Q: The target is a bacterial type II toxin-antitoxin system toxin of the RelE/ParE family: MWRVVDHPDAAVEYRRLDAREAVAVDNAIAKLALLGPSLPYPHSSAVRSAEKLRELRPRGGRSITRALYRQFGEVFVVGAYGPEAQHDRKGFAKACRDAELRLNQIEE

The starting nanobody, numbered sequentially along its chain, is: QVQLVESGGGLVQPGGSLRLSCAASGIIGVILNMGWYRQAPGKQRELVARSLSPSSLEYADSVKGRFTISRDNDKSTVYLQMNSLKPEDTAVYYCNIRNLDYSIGLVTHSWGQGTQVTVSS

Predicted structure:
């Protein structure tokens, strides 16, 4: 099992999710904890504009929510929760920026 | 490491009641969220009830009015009172918490191993 944790600011964003989206996120996190770096598309994909950032895709991408995360050794840290790009392009870009800022402060 | 142990599951007739407990140990810091989830064979795990704060509770539509989540922060224990049970409530019930761990400054996610609830005549 891989450890998956949230940055504290991401945990605030998680609490704002409605119940259906929170469940979808929790299930996606469970898959990441089970499969780790081997979690395949459509459940995870690289974020094109950000080095070392991946998007977790609940319900294989059908969810409107994304978790932006990075691997630190044996641990994955979710840096932000935000909307998927096709639903809200600006919101996704902001979530990626927030995740990078938060995750860049964590030492390996 | 936080460990969660569920108990209180079992076999019950329709219309009956059960009370589930989730005892948490090894907590370093503060619990942010607690919740109960369930998974029936061949189905995806679904939310049953969650507590976002002492005054902010959420329930699945299918259990509203029948199930009550509560917690005892002194004992680090979460409860799920299940009344008017139906065959559709048959599932493995899991407890989940998100805990702000002061030693690492990050929020951990913990799941229990689950407790079986079977509603059958």
């Amino acid at each position: 099992m891989w450890r998956v944790v949230d940055h504290p600011d991401a945990a605030v964003e998680y609490r704002r999710l409605d119940a259906r989206e929170a469940v979808a996120v929790d299930n996606a996190i469970a898959k990441l904890a089970l499969l780790g770096p081997s979690l395949p598309y459509p459940h995870s994909s690289a974020v094109r504009s950000a080095e070392k950032l991946r998007e977790l895709r609940p319900r294989g991408g059908r969810s409107i929510t994304r978790a932006l995360y990075r691997q630190f050794g044996e641990v994955f840290v979710v840096g932000a929760y935000g909307p998927e790009a096709q639903h809200d392009r600006k919101g996704f870009a902001k979530a990626c920026r927030d995740a990078e800022l938060r995750l860049n402060q964590i030492e390996e | 490491q936080v460990q969660l142990v569920e108990s209180g599951g079992g076999l019950v007739q329709p219309g009956g009641s059960l009370r589930l407990s989730c005892a948490a140990s090894g907590i370093i810091g503060v619990i942010l969220n607690m919740g109960w989830y369930r998974q029936a064979p061949g189905k995806q795990r679904e939310l049953v009830a969650r507590s976002l704060s002492p005054s902010s509770l959420e329930y699945a539509d299918s259990v509203k009015g029948r199930f009550t989540i509560s917690r005892d922060n002194d004992k680090s224990t979460v409860y799920l009172q299940m009344n008017s049970l139906k065959p559709e409530d048959t599932a493995v019930y899991y407890c989940n918490i998100r805990n702000l761990d002061y030693s690492i400054g990050l929020v951990t996610h913990s799941w229990g191993q689950g407790t079986q609830v079977t509603v059958s005549s």

A: All structures and mutation effects here are computed predictions, not measurements.

Q: The binder's Leu52, in CDR2, makes a backbone hydrogen bond to target Arg15. Its Val107, in CDR3, pairs backbones with target Asp6 and packs against Asp6 and Ala11. How does a Leu52Arg, Val107Ile variant bind?

A: It is predicted to bind far more weakly than the starting sequence. No reliable pose emerges, and this variant cannot separate the two mutations.

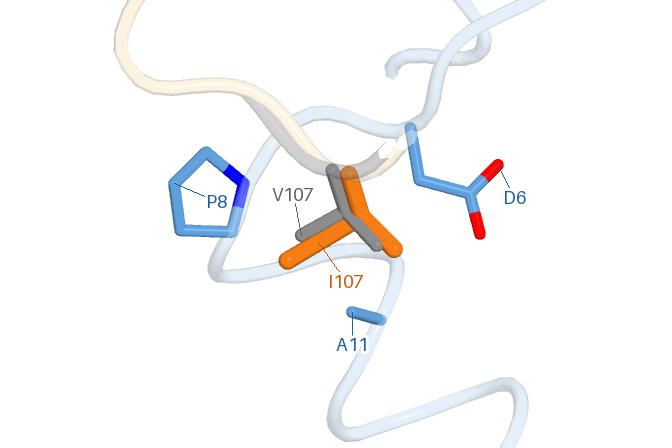
Val107Ile near target Asp6, Pro8 and Ala11, with the old side chain gray, the new one orange and target residues blue. Each close-up shows one of several predicted models, with close polar atoms joined by dashes; the text follows the consensus of the predictions, so the two can differ.

Q: His109 in CDR3 rests against target Val4, Val5, Asp6 and Ile29 and hydrogen-bonds to Asp6. Does His109Tyr weaken or strengthen the grip?

A: It weakens the predicted grip. Tyrosine keeps those contacts and adds a hydrogen bond to target Tyr81, so contacts don't explain the loss. The larger ring may fit less comfortably.

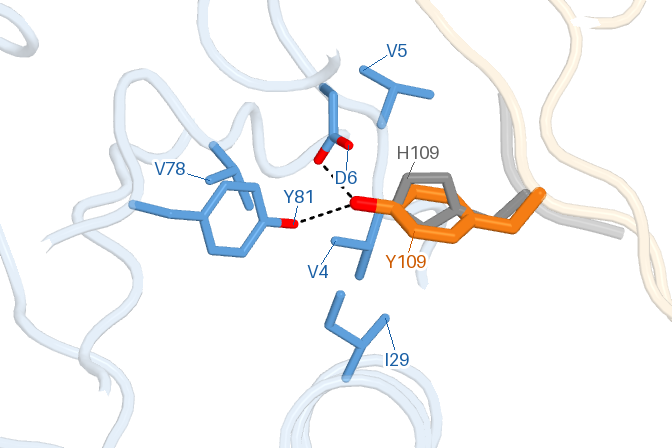
His109Tyr with target Val4, Val5, Asp6, Ile29 and Tyr81.

Q: Asn33 in CDR1 only grazes target Tyr14 and Arg15. How does Asn33Thr alter recognition?

A: Predicted recognition improves, and this becomes the parent sequence. Threonine packs against Arg15, perhaps because its methyl group suits arginine's aliphatic stem. The binder's Trp111 also gains contact with target Asp26.

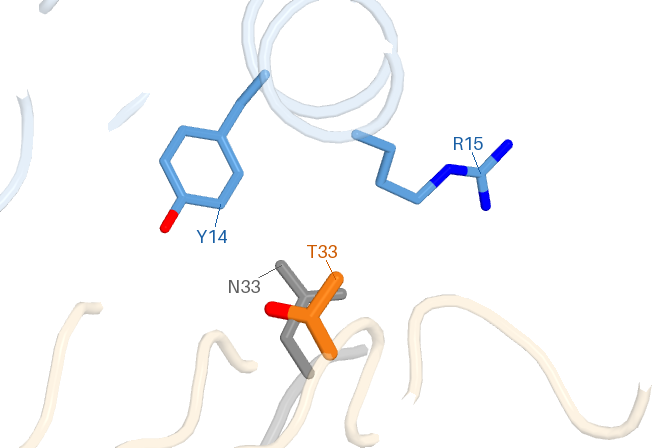
Asn33Thr with target Tyr14 and Arg15.

Q: I can only afford variants that improve binding. Does Val107Ile alone qualify, replacing the valine against target Asp6 and Ala11?

A: It doesn't; predicted binding drops sharply, with no dependable pose. One extra methylene is enough, suggesting a close fit beside the backbone pairing. This could also account for the Leu52Arg, Val107Ile result.

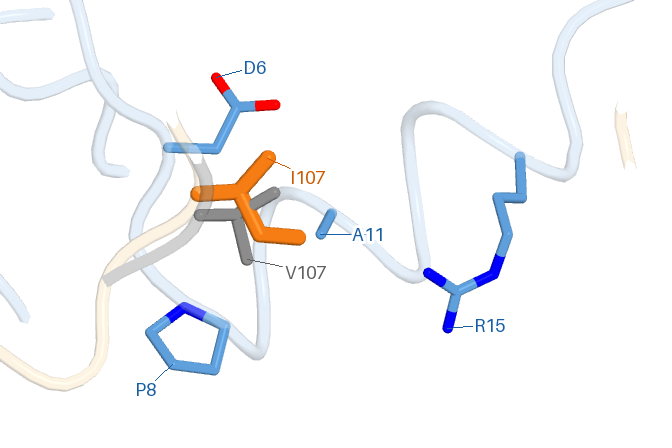
Val107Ile with target Asp6, Pro8, Ala11 and Arg15.

Q: Leu32 in CDR1 just brushes target Ala11. How does the Leu32Tyr variant compare with the parent sequence?

A: It is expected to bind about as well, and is not kept. The ring lies against target Ala11 and Arg15, but added contact there apparently contributes little.

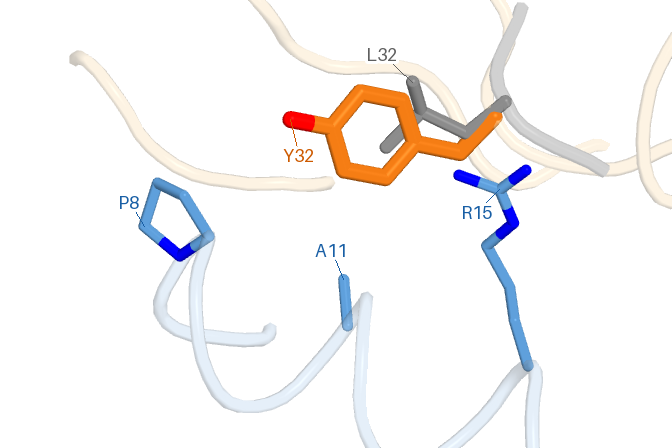
Leu32Tyr with target Pro8, Ala11 and Arg15.

Q: Thr108 in CDR3 has marginal contact with target Arg3 and Val5. Does Thr108Ser loosen or tighten the grip?

A: Neither; the modelled grip is essentially unchanged, so threonine stays. Serine hydrogen-bonds to Arg3, a bond that may gain little over bonding to water.

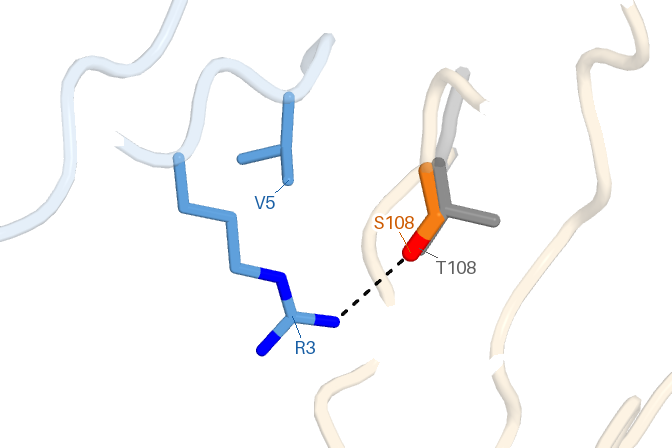
Thr108Ser with target Arg3 and Val5.

Q: The binder's Thr33 leans on target Arg15, and Val107 on target Asp6 and Ala11. What do Thr33Gln and Val107Lys together do to recognition?

A: Predicted recognition worsens greatly, with no convincing pose, and both are dropped. A long, charged lysine plausibly misfits valine's site, though glutamine may share the blame.

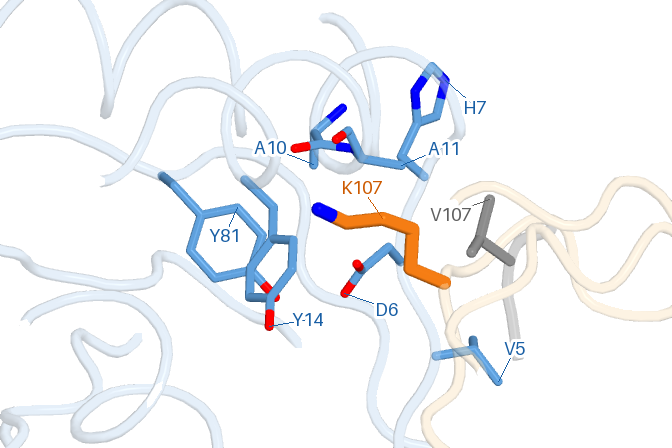
Val107Lys, with the variant laid onto the earlier design's pose, near target Asp6, Ala11 and Tyr14.

Q: Gly105 in CDR3 skims target Pro8, while His109 hydrogen-bonds to target Asp6 amid Val4, Val5 and Ile29. Does Gly105Asp with His109Phe qualify as an improvement?

A: It doesn't; computed binding goes down. Asp105 still only skims Pro8. Phenylalanine keeps the packing but cannot bond to Asp6, and the binder's Tyr37, Leu47 and Arg98 each lose a contact. As with tyrosine, a larger ring may fit poorly, but the mutations aren't separated.

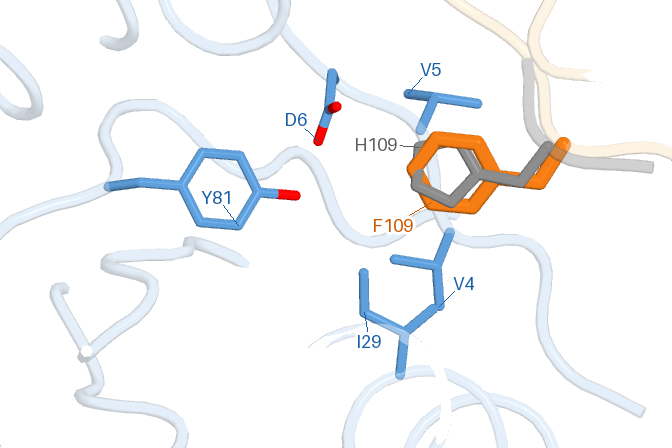
His109Phe with target Val4, Val5, Asp6, Ile29 and Tyr81.

Q: Ser56 in CDR2 has no lasting contact with the target. How does the Ser56Arg variant bind?

A: It is predicted to bind more tightly and becomes the parent sequence. Arginine hydrogen-bonds to the backbone of target Arg15, probably because it spans a gap that serine cannot. The gain comes although the binder's Trp111 loses its packing on target Asp26.

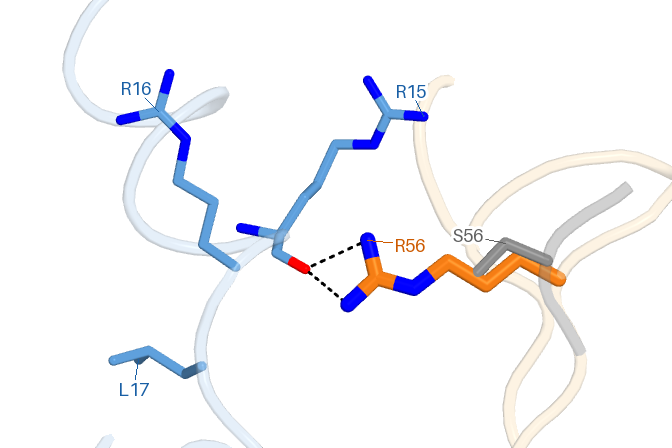
Ser56Arg with target Arg15, Arg16 and Leu17.

Q: Back at Val107, beside target Asp6 and Ala11, does Val107Ser weaken or strengthen the grip?

A: It greatly weakens the predicted grip, leaving no trustworthy pose. Smaller fares badly too, so valine's nonpolar shape seems to matter, beyond simply avoiding crowding.

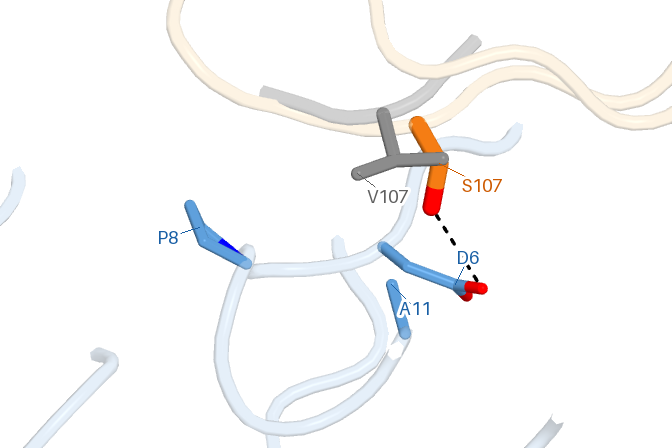
Val107Ser with target Asp6, Pro8 and Ala11.

Q: In CDR3, Arg98 forms salt bridges with target Asp6 and Asp26, packs on Tyr14 and hydrogen-bonds to Tyr81. Leu106 touches target Val5 and Val77. How do Arg98His and Leu106Met alter recognition?

A: Modelled recognition improves, and both enter the parent sequence. Histidine keeps only the Tyr14 contact, while methionine retains leucine's partners and also reaches the target's Ile106. The binder's Val107 stops packing on target Asp6, and His109 loses target Val4. Flexible methionine may suit that hydrophobic patch, but neither mutation can be credited alone. The salt bridges appear dispensable in this combination.

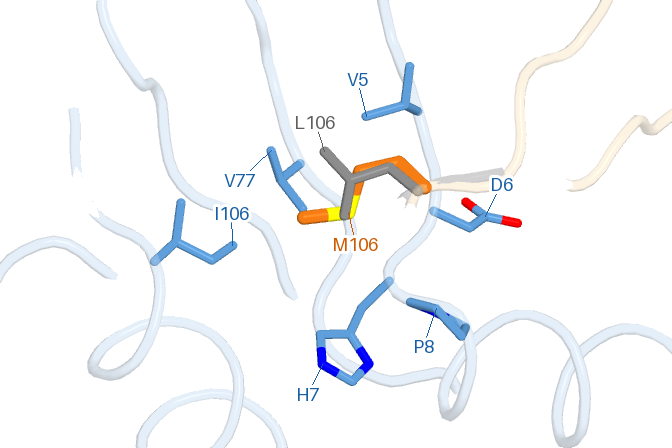
Leu106Met with target Val5, Val77 and Ile106.

Q: His109 still packs against and hydrogen-bonds to target Asp6. Does His109Val qualify as an improvement?

A: It doesn't; predicted binding falls steeply and no credible pose remains. Valine offers neither a ring nor a side-chain hydrogen bond. Given the tyrosine result, histidine's size and polarity probably both count.

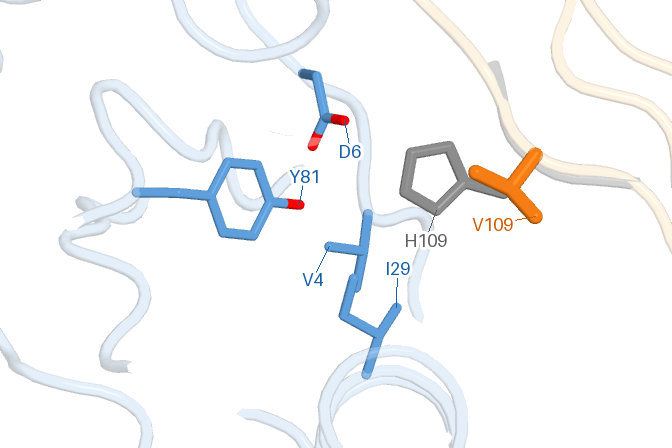
His109Val, with the variant laid onto the earlier design's pose, near target Val4, Asp6, Ile29 and Tyr81.

Q: Val107 now pairs backbones with target Asp6 and packs on Ala11. How does Val107Tyr compare with the parent sequence?

A: It is expected to bind far more weakly. Tyrosine keeps both contacts and adds target Pro8. Elsewhere some contacts form, but the binder's Leu47 loses target Ala19, and Arg50 loses its bond to target Leu17. The bulky ring may disturb how the whole binder sits.

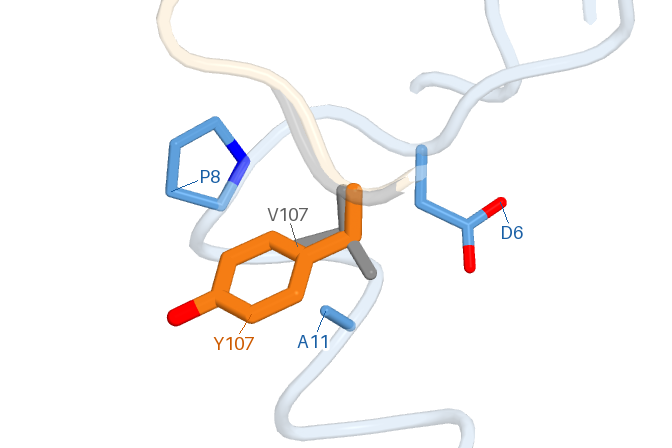
Val107Tyr with target Asp6, Pro8 and Ala11.

Q: Met106 touches target Val5, Val77 and Ile106, next to Val107 at target Asp6 and Ala11. Does Met106Ile with Val107Met loosen or tighten the grip?

A: It loosens the computed grip greatly, and the pose shifts. The new isoleucine touches only Val5. Met107 keeps the backbone pairing and packs on Asp6, Ala11 and Tyr14, while the binder's Tyr37, Leu47 and Arg50 lose contacts. Replacing valine could be sufficient cause, though reduced packing at 106 may contribute.

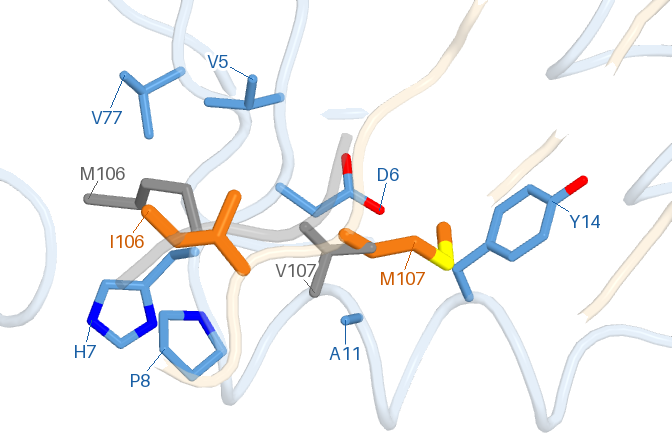
Met106Ile and Val107Met with target Val5, Asp6, Ala11, Tyr14 and Val77.

Q: Leu52 has its backbone hydrogen bond to target Arg15, and Gly105 hardly touches target Pro8. How do Leu52Glu and Gly105His alter recognition?

A: Predicted recognition improves, and both join the parent sequence. Glu52 has no stable target contact, and His105 only grazes Pro8, so local contacts don't explain the gain. In the framework, Gln1 now packs on target Arg3, and Tyr37 on target Asp26 and Asn27, while the binder's Leu47 and Arg50 lose target Ala19 and Leu17. Either mutation might be helping the binder settle differently.

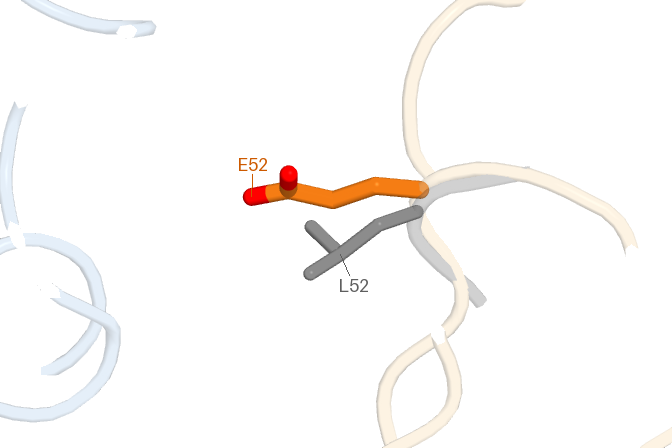
Leu52Glu, with the old binder laid onto the new pose and no target residue close enough to be drawn.

Q: Glu58 in CDR2 brushes target Ala19, and Met106 now contacts target Val5, Asp6, His7, Val77 and Ile106. Does Glu58Tyr with Met106Leu qualify as an improvement?

A: It doesn't; predicted binding goes far down, and neither is kept. Tyrosine packs on Ala19, but leucine retains only Val5. The binder's Gln1 loses its packing on target Arg3, and Tyr37 and Arg45 lose target Asn27. Methionine's reach may be what is missing, although the tyrosine could also be responsible.

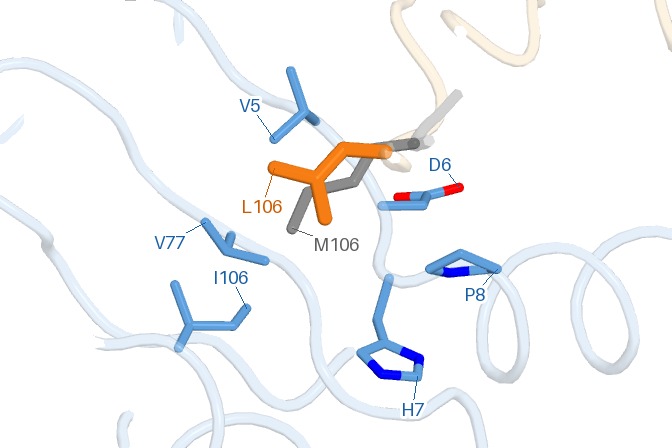
Met106Leu with target Val5, Asp6, His7, Val77 and Ile106.

Q: Which design is best overall?

A: The one carrying Asn33Thr, Leu52Glu, Ser56Arg, Arg98His, Gly105His and Leu106Met, predicted to bind far better than the start: QVQLVESGGGLVQPGGSLRLSCAASGIIGVILTMGWYRQAPGKQRELVARSESPSRLEYADSVKGRFTISRDNDKSTVYLQMNSLKPEDTAVYYCNIHNLDYSIHMVTHSWGQGTQVTVSS

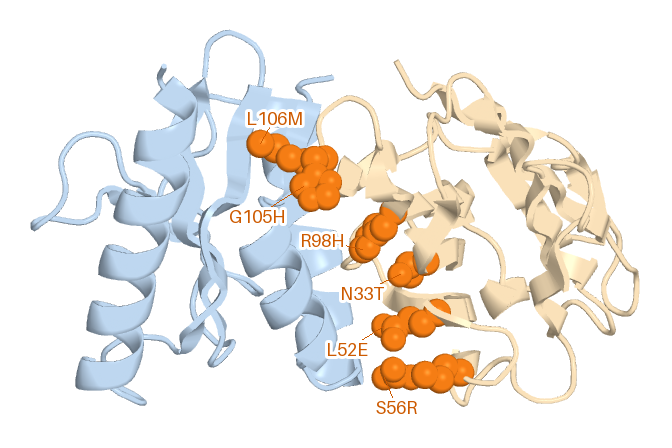
The whole final complex, with the target pale blue, the binder pale orange and side chains that differ from the start as orange spheres.

Q: What does this target want from a binder?

A: The predictions favor a CDR3 lying along the target strand from Val4 to Asp6, with backbone hydrogen bonds from binder positions 107 and 109. They favor compact, nonpolar valine at 107 and histidine's small polar ring at 109. Flexible methionine at 106 appears to suit target Val5, Val77 and Ile106, though it never changes alone.

Around target Asp26, the final model has hydrogen bonds from the binder's Tyr37 and His98, a salt bridge from Arg50 and packing from Trp111. Near target Arg15, threonine at 33 and a long arginine at 56 each improve the prediction when introduced.

The predictions argue against larger or smaller replacements for Val107, and against bigger rings or valine at 109. Extra contacts alone are a poor guide, since those gained at binder positions 32 and 108 leave predicted binding about the same.